Designing a Helical Minibinder for a Knr4/Smi1-like Protein

This site on a Knr4/Smi1-like domain-containing protein from Bacteroidota mixes acidic side chains with tryptophans and exposed loop backbone. A binder must cover the greasy surfaces while giving polar groups something in return for the water they lose. The starting design is an arginine-rich chain of 63 residues with two helices.

Target sequence: MKEQTIKNIVDFHLKKWVDNELNSTPIDVEPDMADPNQDKNEEWRNWFPIDSKVTDAEIEEMENRIGHKFPSDYKTFLKHKHFYELQISEASFCEHPLNTWRASLTEMIFDGYPTEFLIDKGYIPFINWSDWGLLCFDTNRNKDDKNYPVVLWDHENANEFQDFSKDFYDLITKLDE

Starting binder sequence: MSPEDREFKRFRRRLRRHLLRMIANGNPPEEIRAMREQFKREYAEFRREFEARRRRRRRRRRR

Co-folded model of the target and the binder:
Amino acid sequence: MKEQTIKNIVDFHLKKWVDNELNSTPIDVEPDMADPNQDKNEEWRNWFPIDSKVTDAEIEEMENRIGHKFPSDYKTFLKHKHFYELQISEASFCEHPLNTWRASLTEMIFDGYPTEFLIDKGYIPFINWSDWGLLCFDTNRNKDDKNYPVVLWDHENANEFQDFSKDFYDLITKLDE
Amino acid sequence: MSPEDREFKRFRRRLRRHLLRMIANGNPPEEIRAMREQFKREYAEFRREFEARRRRRRRRRRR
Repeated sequence: MKEQTIKNIVDFHLKKWVDNELNSTPIDVEPDMADPNQDKNEEWRNWFPIDSKVTDAEIEEMENRIGHKFPSDYKTFLKHKHFYELQISEASFCEHPLNTWRASLTEMIFDGYPTEFLIDKGYIPFINWSDWGLLCFDTNRNKDDKNYPVVLWDHENANEFQDFSKDFYDLITKLDE
Repeated sequence: MSPEDREFKRFRRRLRRHLLRMIANGNPPEEIRAMREQFKREYAEFRREFEARRRRRRRRRRR
């Protein structure tokens, strides 16, 4: 099923992240996600994924703040695991820690690149692509079930968007290849 | 988030992308660990340089 496929892909890449010791960050890590056995003197703090505690009410609050609904497949993603970093291919997902995931997503949407090219035109950024771009939900198209197309925005061509994938499910399966 | 935080996050993403390429290429685990430690040192150097630049900017404002 689509939901279980999304969850399996996320679990595989988070396990890969942990197994290759990429699960550390130079910032403070919330206790519920921290490595309890790590030497306190180490500057980079280890973190571990935990089951997501994101609620439908919190998602609805974010949707009200941004003025658009999220795709159902992306809600499956948001409700699956918390993490500090997840990168698949060139896609760096928005940080998703236990207590601050809404602040992180709000920052990507409103405090990153100028909103006049993005959210003000109905494009919801949700992934940093490489060093130069954003993957966005295009809320102007395919509003049925809110399975928006995903488009690639290049900050050097601010008025142009390139079709990237059919929807979030297509995106994450494409990244996993 | 401050502009400094955004710049550090961008630097981290670049380093992680390089490590992911090494993993995909099948590099030995000891080489991946060595590169990870090198990236931590480069991050620390980047941070020190950034803070020194901030300090010089503050001195120019204090006339």

Nothing here is measured; every structure and outcome is computed. Each variant is made from the best design so far, called the baseline, and compared with it.

The binder's R10 only grazes target Y113 and D131. Does R10F give the target a stronger partner than the baseline? No, a weaker one is predicted. The variant has no reliable bound structure, so the reason is uncertain, but removing a positive charge beside an acidic surface may be costly.

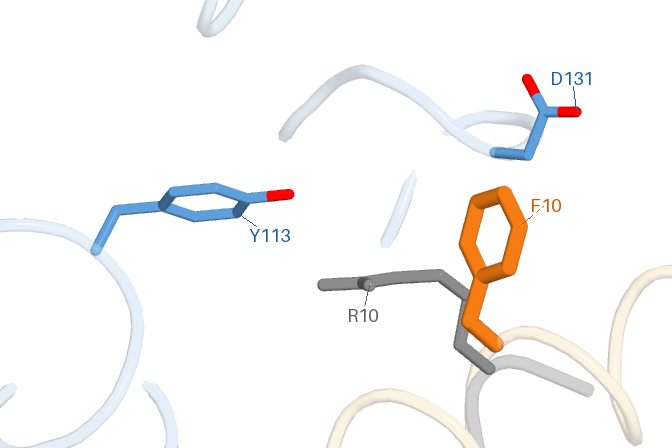
R10F near target Y113 and D131, with the old side chain gray, the new one orange and target residues blue. In every panel, a dashed line is a polar contact in that particular model; the text goes by what most predictions agree on, which may be fewer bonds.

Binder L20 rests against target W17 and Q87, R10 lies at the fringe, and I32 has no lasting target contact. With R10L, L20N and I32T together, does binding drop? Yes, predicted binding drops, and the variant cannot be placed with confidence. Polar asparagine may cover the tryptophan poorly, but the lost charge or an effect of T32 on the fold could also be responsible.

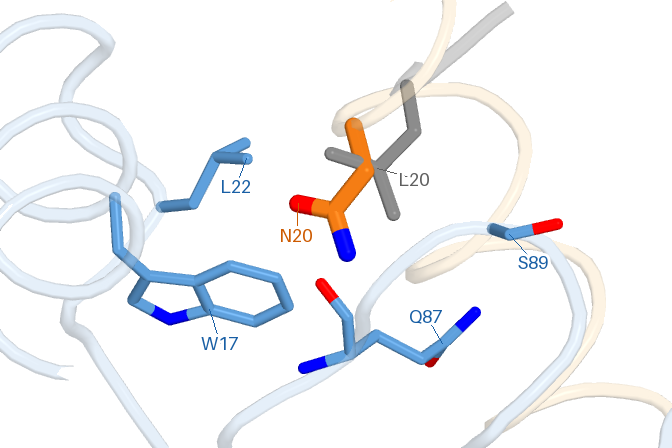
L20N, overlaid on the earlier design's pose, with target W17, L22, Q87 and S89.

Binder R16 lies against target W17 and L22, hydrogen-bonds to the backbone of L22 and S24, and forms a salt bridge with E85. Is R16K good or bad for binding? Good, by a large predicted margin, and this variant becomes the baseline.

K16 keeps all those interactions except the packing against L22. Elsewhere, binder R13 gains a backbone hydrogen bond with target Q87, while binder R12 loses its salt bridges to E85 and E95. Lysine's compact ammonium group may fit among the backbone oxygens and E85 better than arginine's broad guanidinium, though the contacts alone do not explain so large a gain.

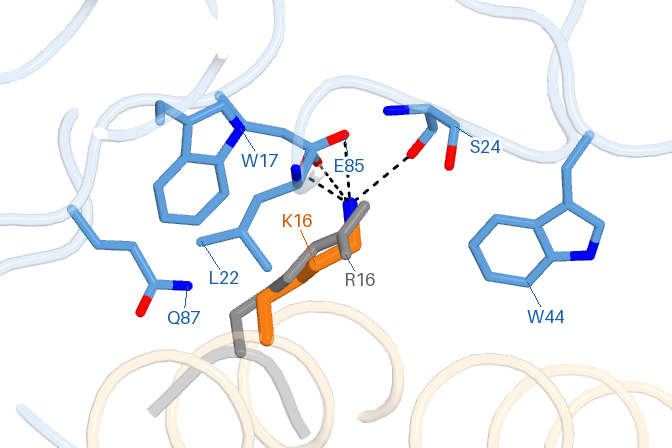
R16K among target W17, L22, S24, W44, E85 and Q87.

Binder L15 has no steady partner, and I23 touches target N20 and L22. Binder R36 hydrogen-bonds to the N20 backbone and meets target E21 through packing and a salt bridge. True or false: would L15M, I23V and R36Q together cost some binding? False; the binder gains predicted binding, and all three swaps enter the baseline.

M15 now reaches target W44, V23 keeps the N20 contact, and Q36 hydrogen-bonds to the E21 backbone. Binder R33 takes over the salt bridge to E21, while R12 settles against target W44 and K16 against E85. Binder K9 loses its hold on E95. Flexible methionine against a tryptophan ring is a plausible benefit, but no swap can be credited alone.

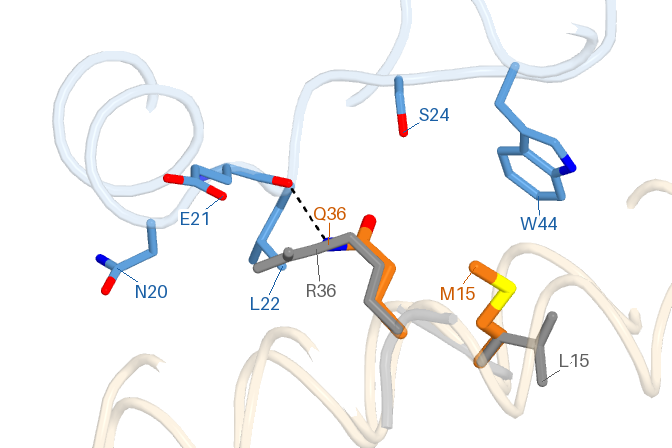
R36Q and L15M with target N20, E21, L22, S24 and W44.

Binder R10 now just brushes target Y113. Will the target be bound less tightly after R10K? No, about equally tightly in the prediction, so the baseline stands. Lysine brushes Y113 too. Set beside the phenylalanine result, this suggests that a flexible, positive side chain suits the position.

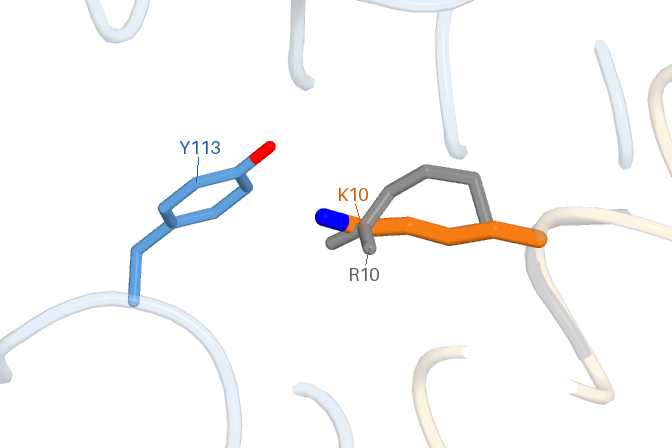
R10K beside target Y113.

Binder S2 sits in the opening loop, without a steady target contact. Would the S2N variant outcompete the baseline? Plausibly not; their predicted binding is evenly matched. Asparagine finds no partner either, and binder K16 loses its packing against target E85 at no evident cost.

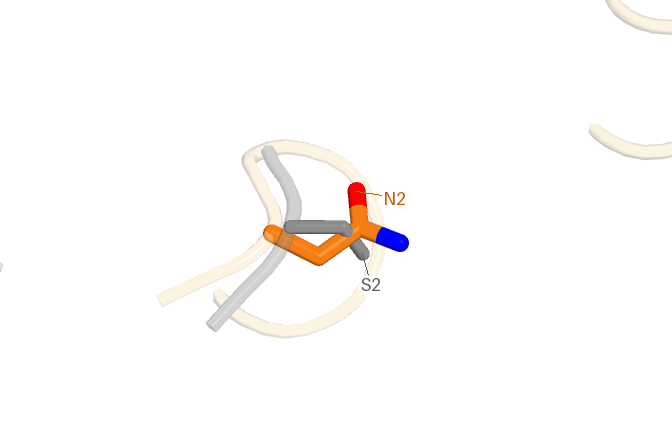
S2N, with no target residue close enough to draw.

Binder R62, in the tail, also lacks a steady contact. Does R62G give the target a stronger partner? No, an equivalent one is predicted. Glycine engages nothing, so this position probably contributes little to the interface.

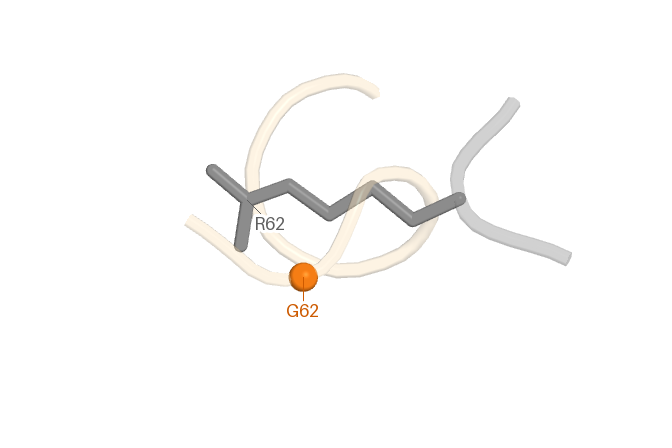
R62G, with the old binder laid onto the new pose and no target residue close enough to draw.

Binder K40, on the second helix, lies against target W44. Judge the K40L variant: does binding drop? Yes, computed binding drops. Leucine still touches W44, but binder R33 loses its salt bridge to E21, and K16 its packing against E85. Lysine may be preferable because it offers the ring a hydrocarbon stem while keeping a positive tip near an acidic target.

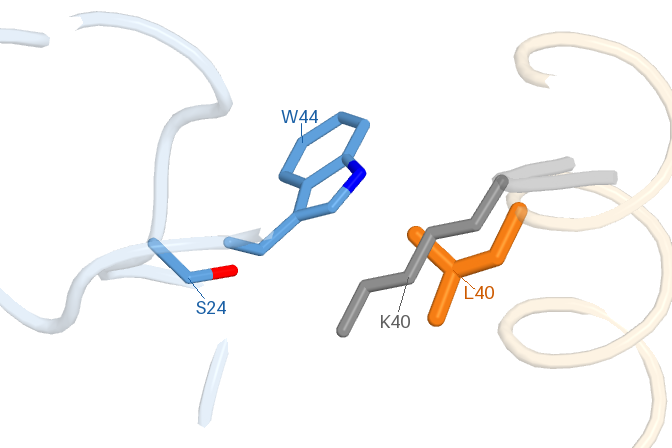
K40L with target S24 and W44.

Binder Q36 hydrogen-bonds to the backbone of target E21. Is Q36K good or bad for binding? Neither, by prediction, and Q36 stays. Lysine keeps that bond and adds a salt bridge to E21, while binder K16 stops packing against E85. The new charge pair may only just repay the cost of displacing water.

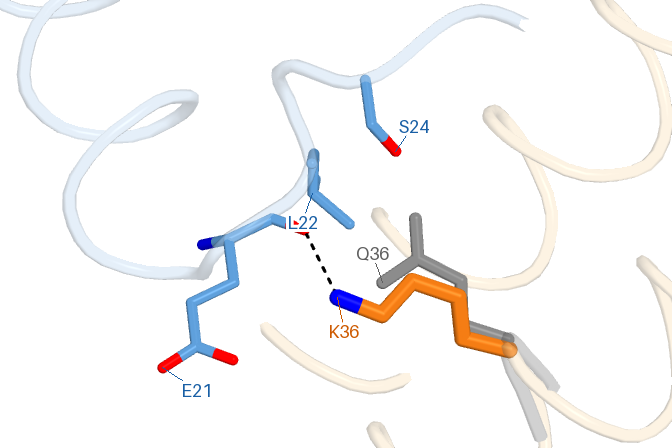
Q36K near target E21, L22 and S24.

Binder R14 leans on target D131, whereas N25 and R53 have no steady partners. True or false: would R14K, N25A and R53E together cost some binding? False; predicted binding is retained, and the baseline is unchanged. K14 still meets D131, A25 and E53 remain unengaged, and binder R17 gains a hydrogen bond to target S92. A conservative swap at the contact probably disturbs little.

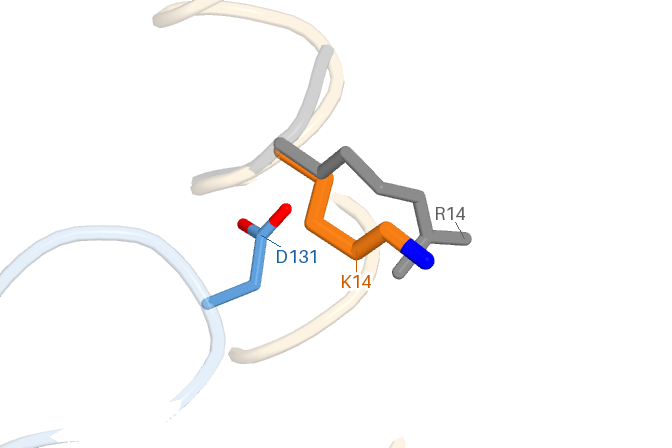
R14K beside target D131.

Will the target be bound less tightly after R14M, which removes the binder's charge next to target D131? No, it is modelled as about equally tight. Methionine only skims D131, and binder K9 regains its salt bridge to E95. Either the charge at position 14 is dispensable or the regained bridge compensates.

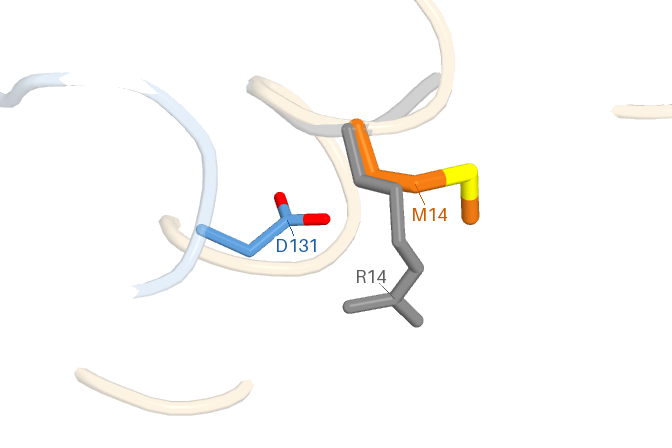
R14M beside target D131.

Binder K9 forms a salt bridge with target E107, L19 touches target L22, and K40 touches W44. Would a variant with K9I, L19I and K40N outcompete the baseline? No, plausibly it would lose, as its predicted binding is far weaker.

I9 has no steady contact, although I19 and N40 keep their neighbours. Binder R12 regains salt bridges to E85 and E95, and R17 loses a backbone hydrogen bond with target Q87. Removing both lysines may be the problem, consistent with K40L, but isoleucine's branching could also strain the first helix.

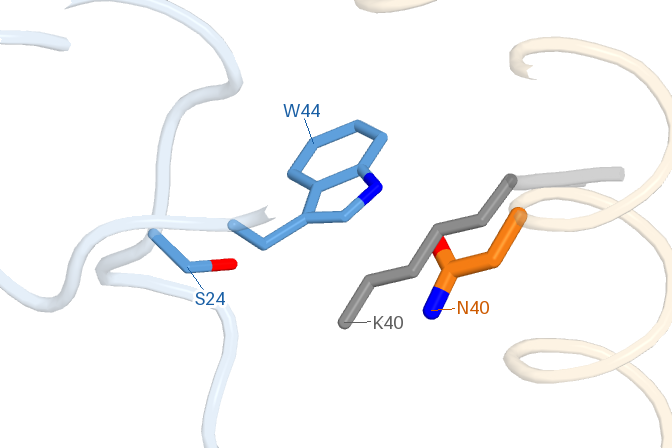
K40N with target S24 and W44.

Binder R13 lies across target S92 and N128 and makes a backbone hydrogen bond with Q87. Does R13M give the target a stronger partner? No, the computed result is an equivalent one. Methionine keeps the Q87 bond and the N128 contact but leaves S92, while binder K9 gains packing against E95. A long side chain seems sufficient here, even uncharged.

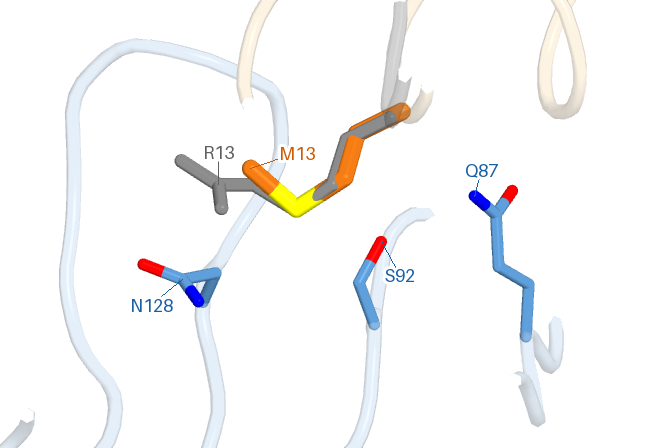
R13M with target Q87, S92 and N128.

Binder R17 forms salt bridges with target E90 and D131, rests against E90 and S130, and has a backbone hydrogen bond with Q87. Judge the R17I variant: does binding drop? No, predicted binding holds steady. Isoleucine keeps only the S130 contact, and binder R13 loses its Q87 bond and K16 its E85 packing. Arginine's salt bridges may be worth little once competition from water is included.

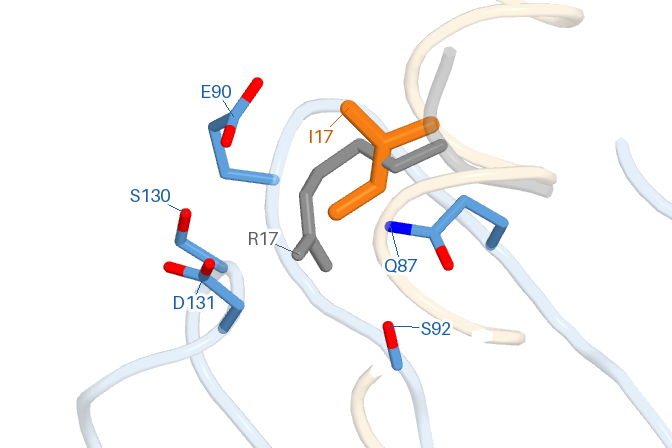
R17I among target Q87, E90, S92, S130 and D131.

Binder R13 contacts target Q87, S92 and N128; K16 engages W17, E85 and the loop backbone; and K40 touches W44. Are R13S, K16D and K40F together good or bad for binding? Bad, with a large predicted loss and no trustworthy bound structure. Aspartate at position 16 would face E85 and backbone oxygens with a negative charge, making it a likely culprit, though the other swaps may share the blame.

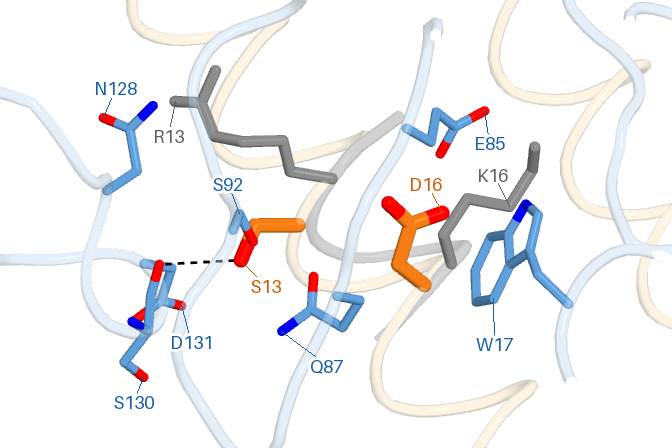
K16D and R13S with target W17, E85, Q87, S92, N128, S130 and D131.

True or false: would K40R, replacing the binder's lysine against target W44, cost some binding? False; binding is predicted to be retained, with no clear gain, so K40 stays. Arginine keeps the W44 contact and adds a hydrogen bond to target S24. This supports the inference that the position favors a long, positive side chain.

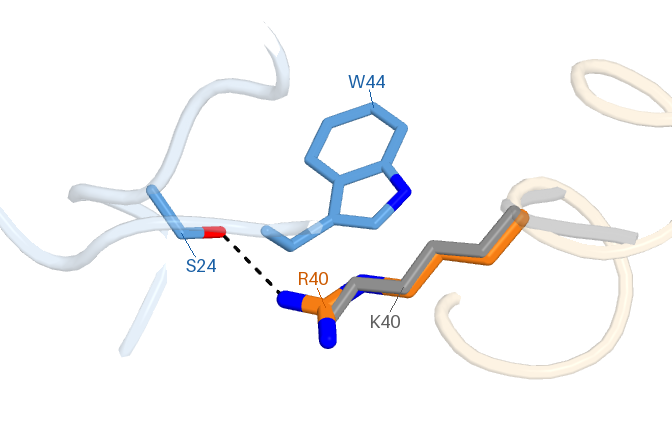
K40R with target S24 and W44.

Will the target be bound less tightly after R17S removes the binder arginine that bridges target E90 and D131? No, about equally tightly by prediction. Serine hydrogen-bonds to target Q87, while binder R13 loses its Q87 bond and S92 contact, and R21 its salt bridge to E90. Since isoleucine and serine both serve, position 17 appears permissive.

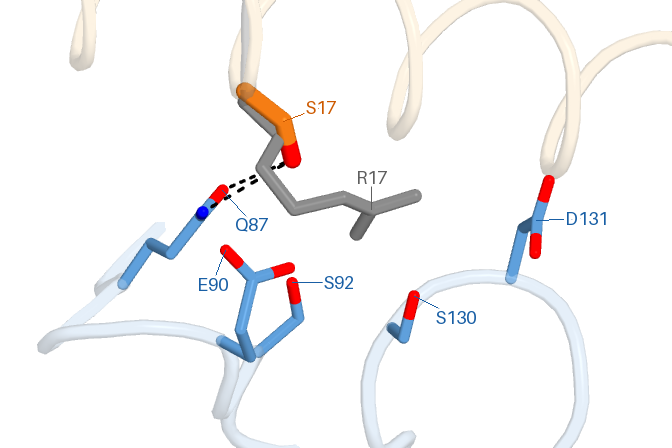
R17S among target Q87, E90, S92, S130 and D131.

The best design overall carries L15M, R16K, I23V and R36Q. Its interface is modelled with confidence, and its predicted binding is far better than the starting design's.

Final binder sequence: MSPEDREFKRFRRRMKRHLLRMVANGNPPEEIRAMQEQFKREYAEFRREFEARRRRRRRRRRR

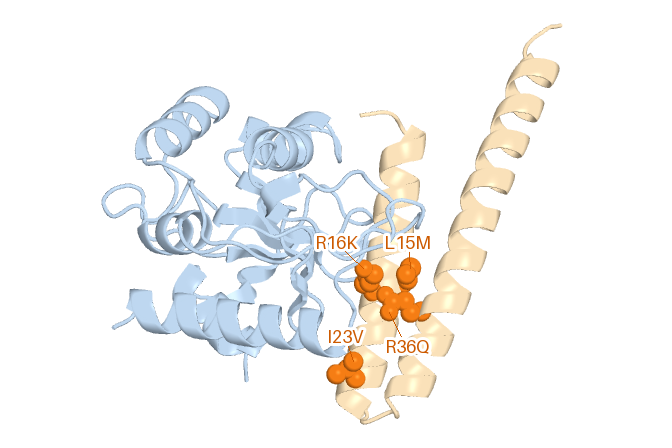
The final complex, with the target pale blue, the binder pale orange and side chains that differ from the start as orange spheres.

The predictions favor, above all, lysine at binder position 16, where it meets target W17, E85 and the backbone of L22 and S24. Around it, the favored design places nonpolar surface: L20 on target W17, L19 on L22, and M15 and Y43 on W44. M15, V23 and Q36 are supported only as a group. Positions 10 and 40 favor lysine or arginine, and K9 may be worth keeping opposite target E107.

Positions 13, 14 and 17 each tolerate an uncharged replacement, and the swaps near the chain ends make little difference. The predictions argue against phenylalanine at 10 and leucine at 40 and, less certainly because they come with other swaps, against an acid at 16 or a polar residue at 20. On this acidic target, where a positive charge sits appears to matter more than how many salt bridges form.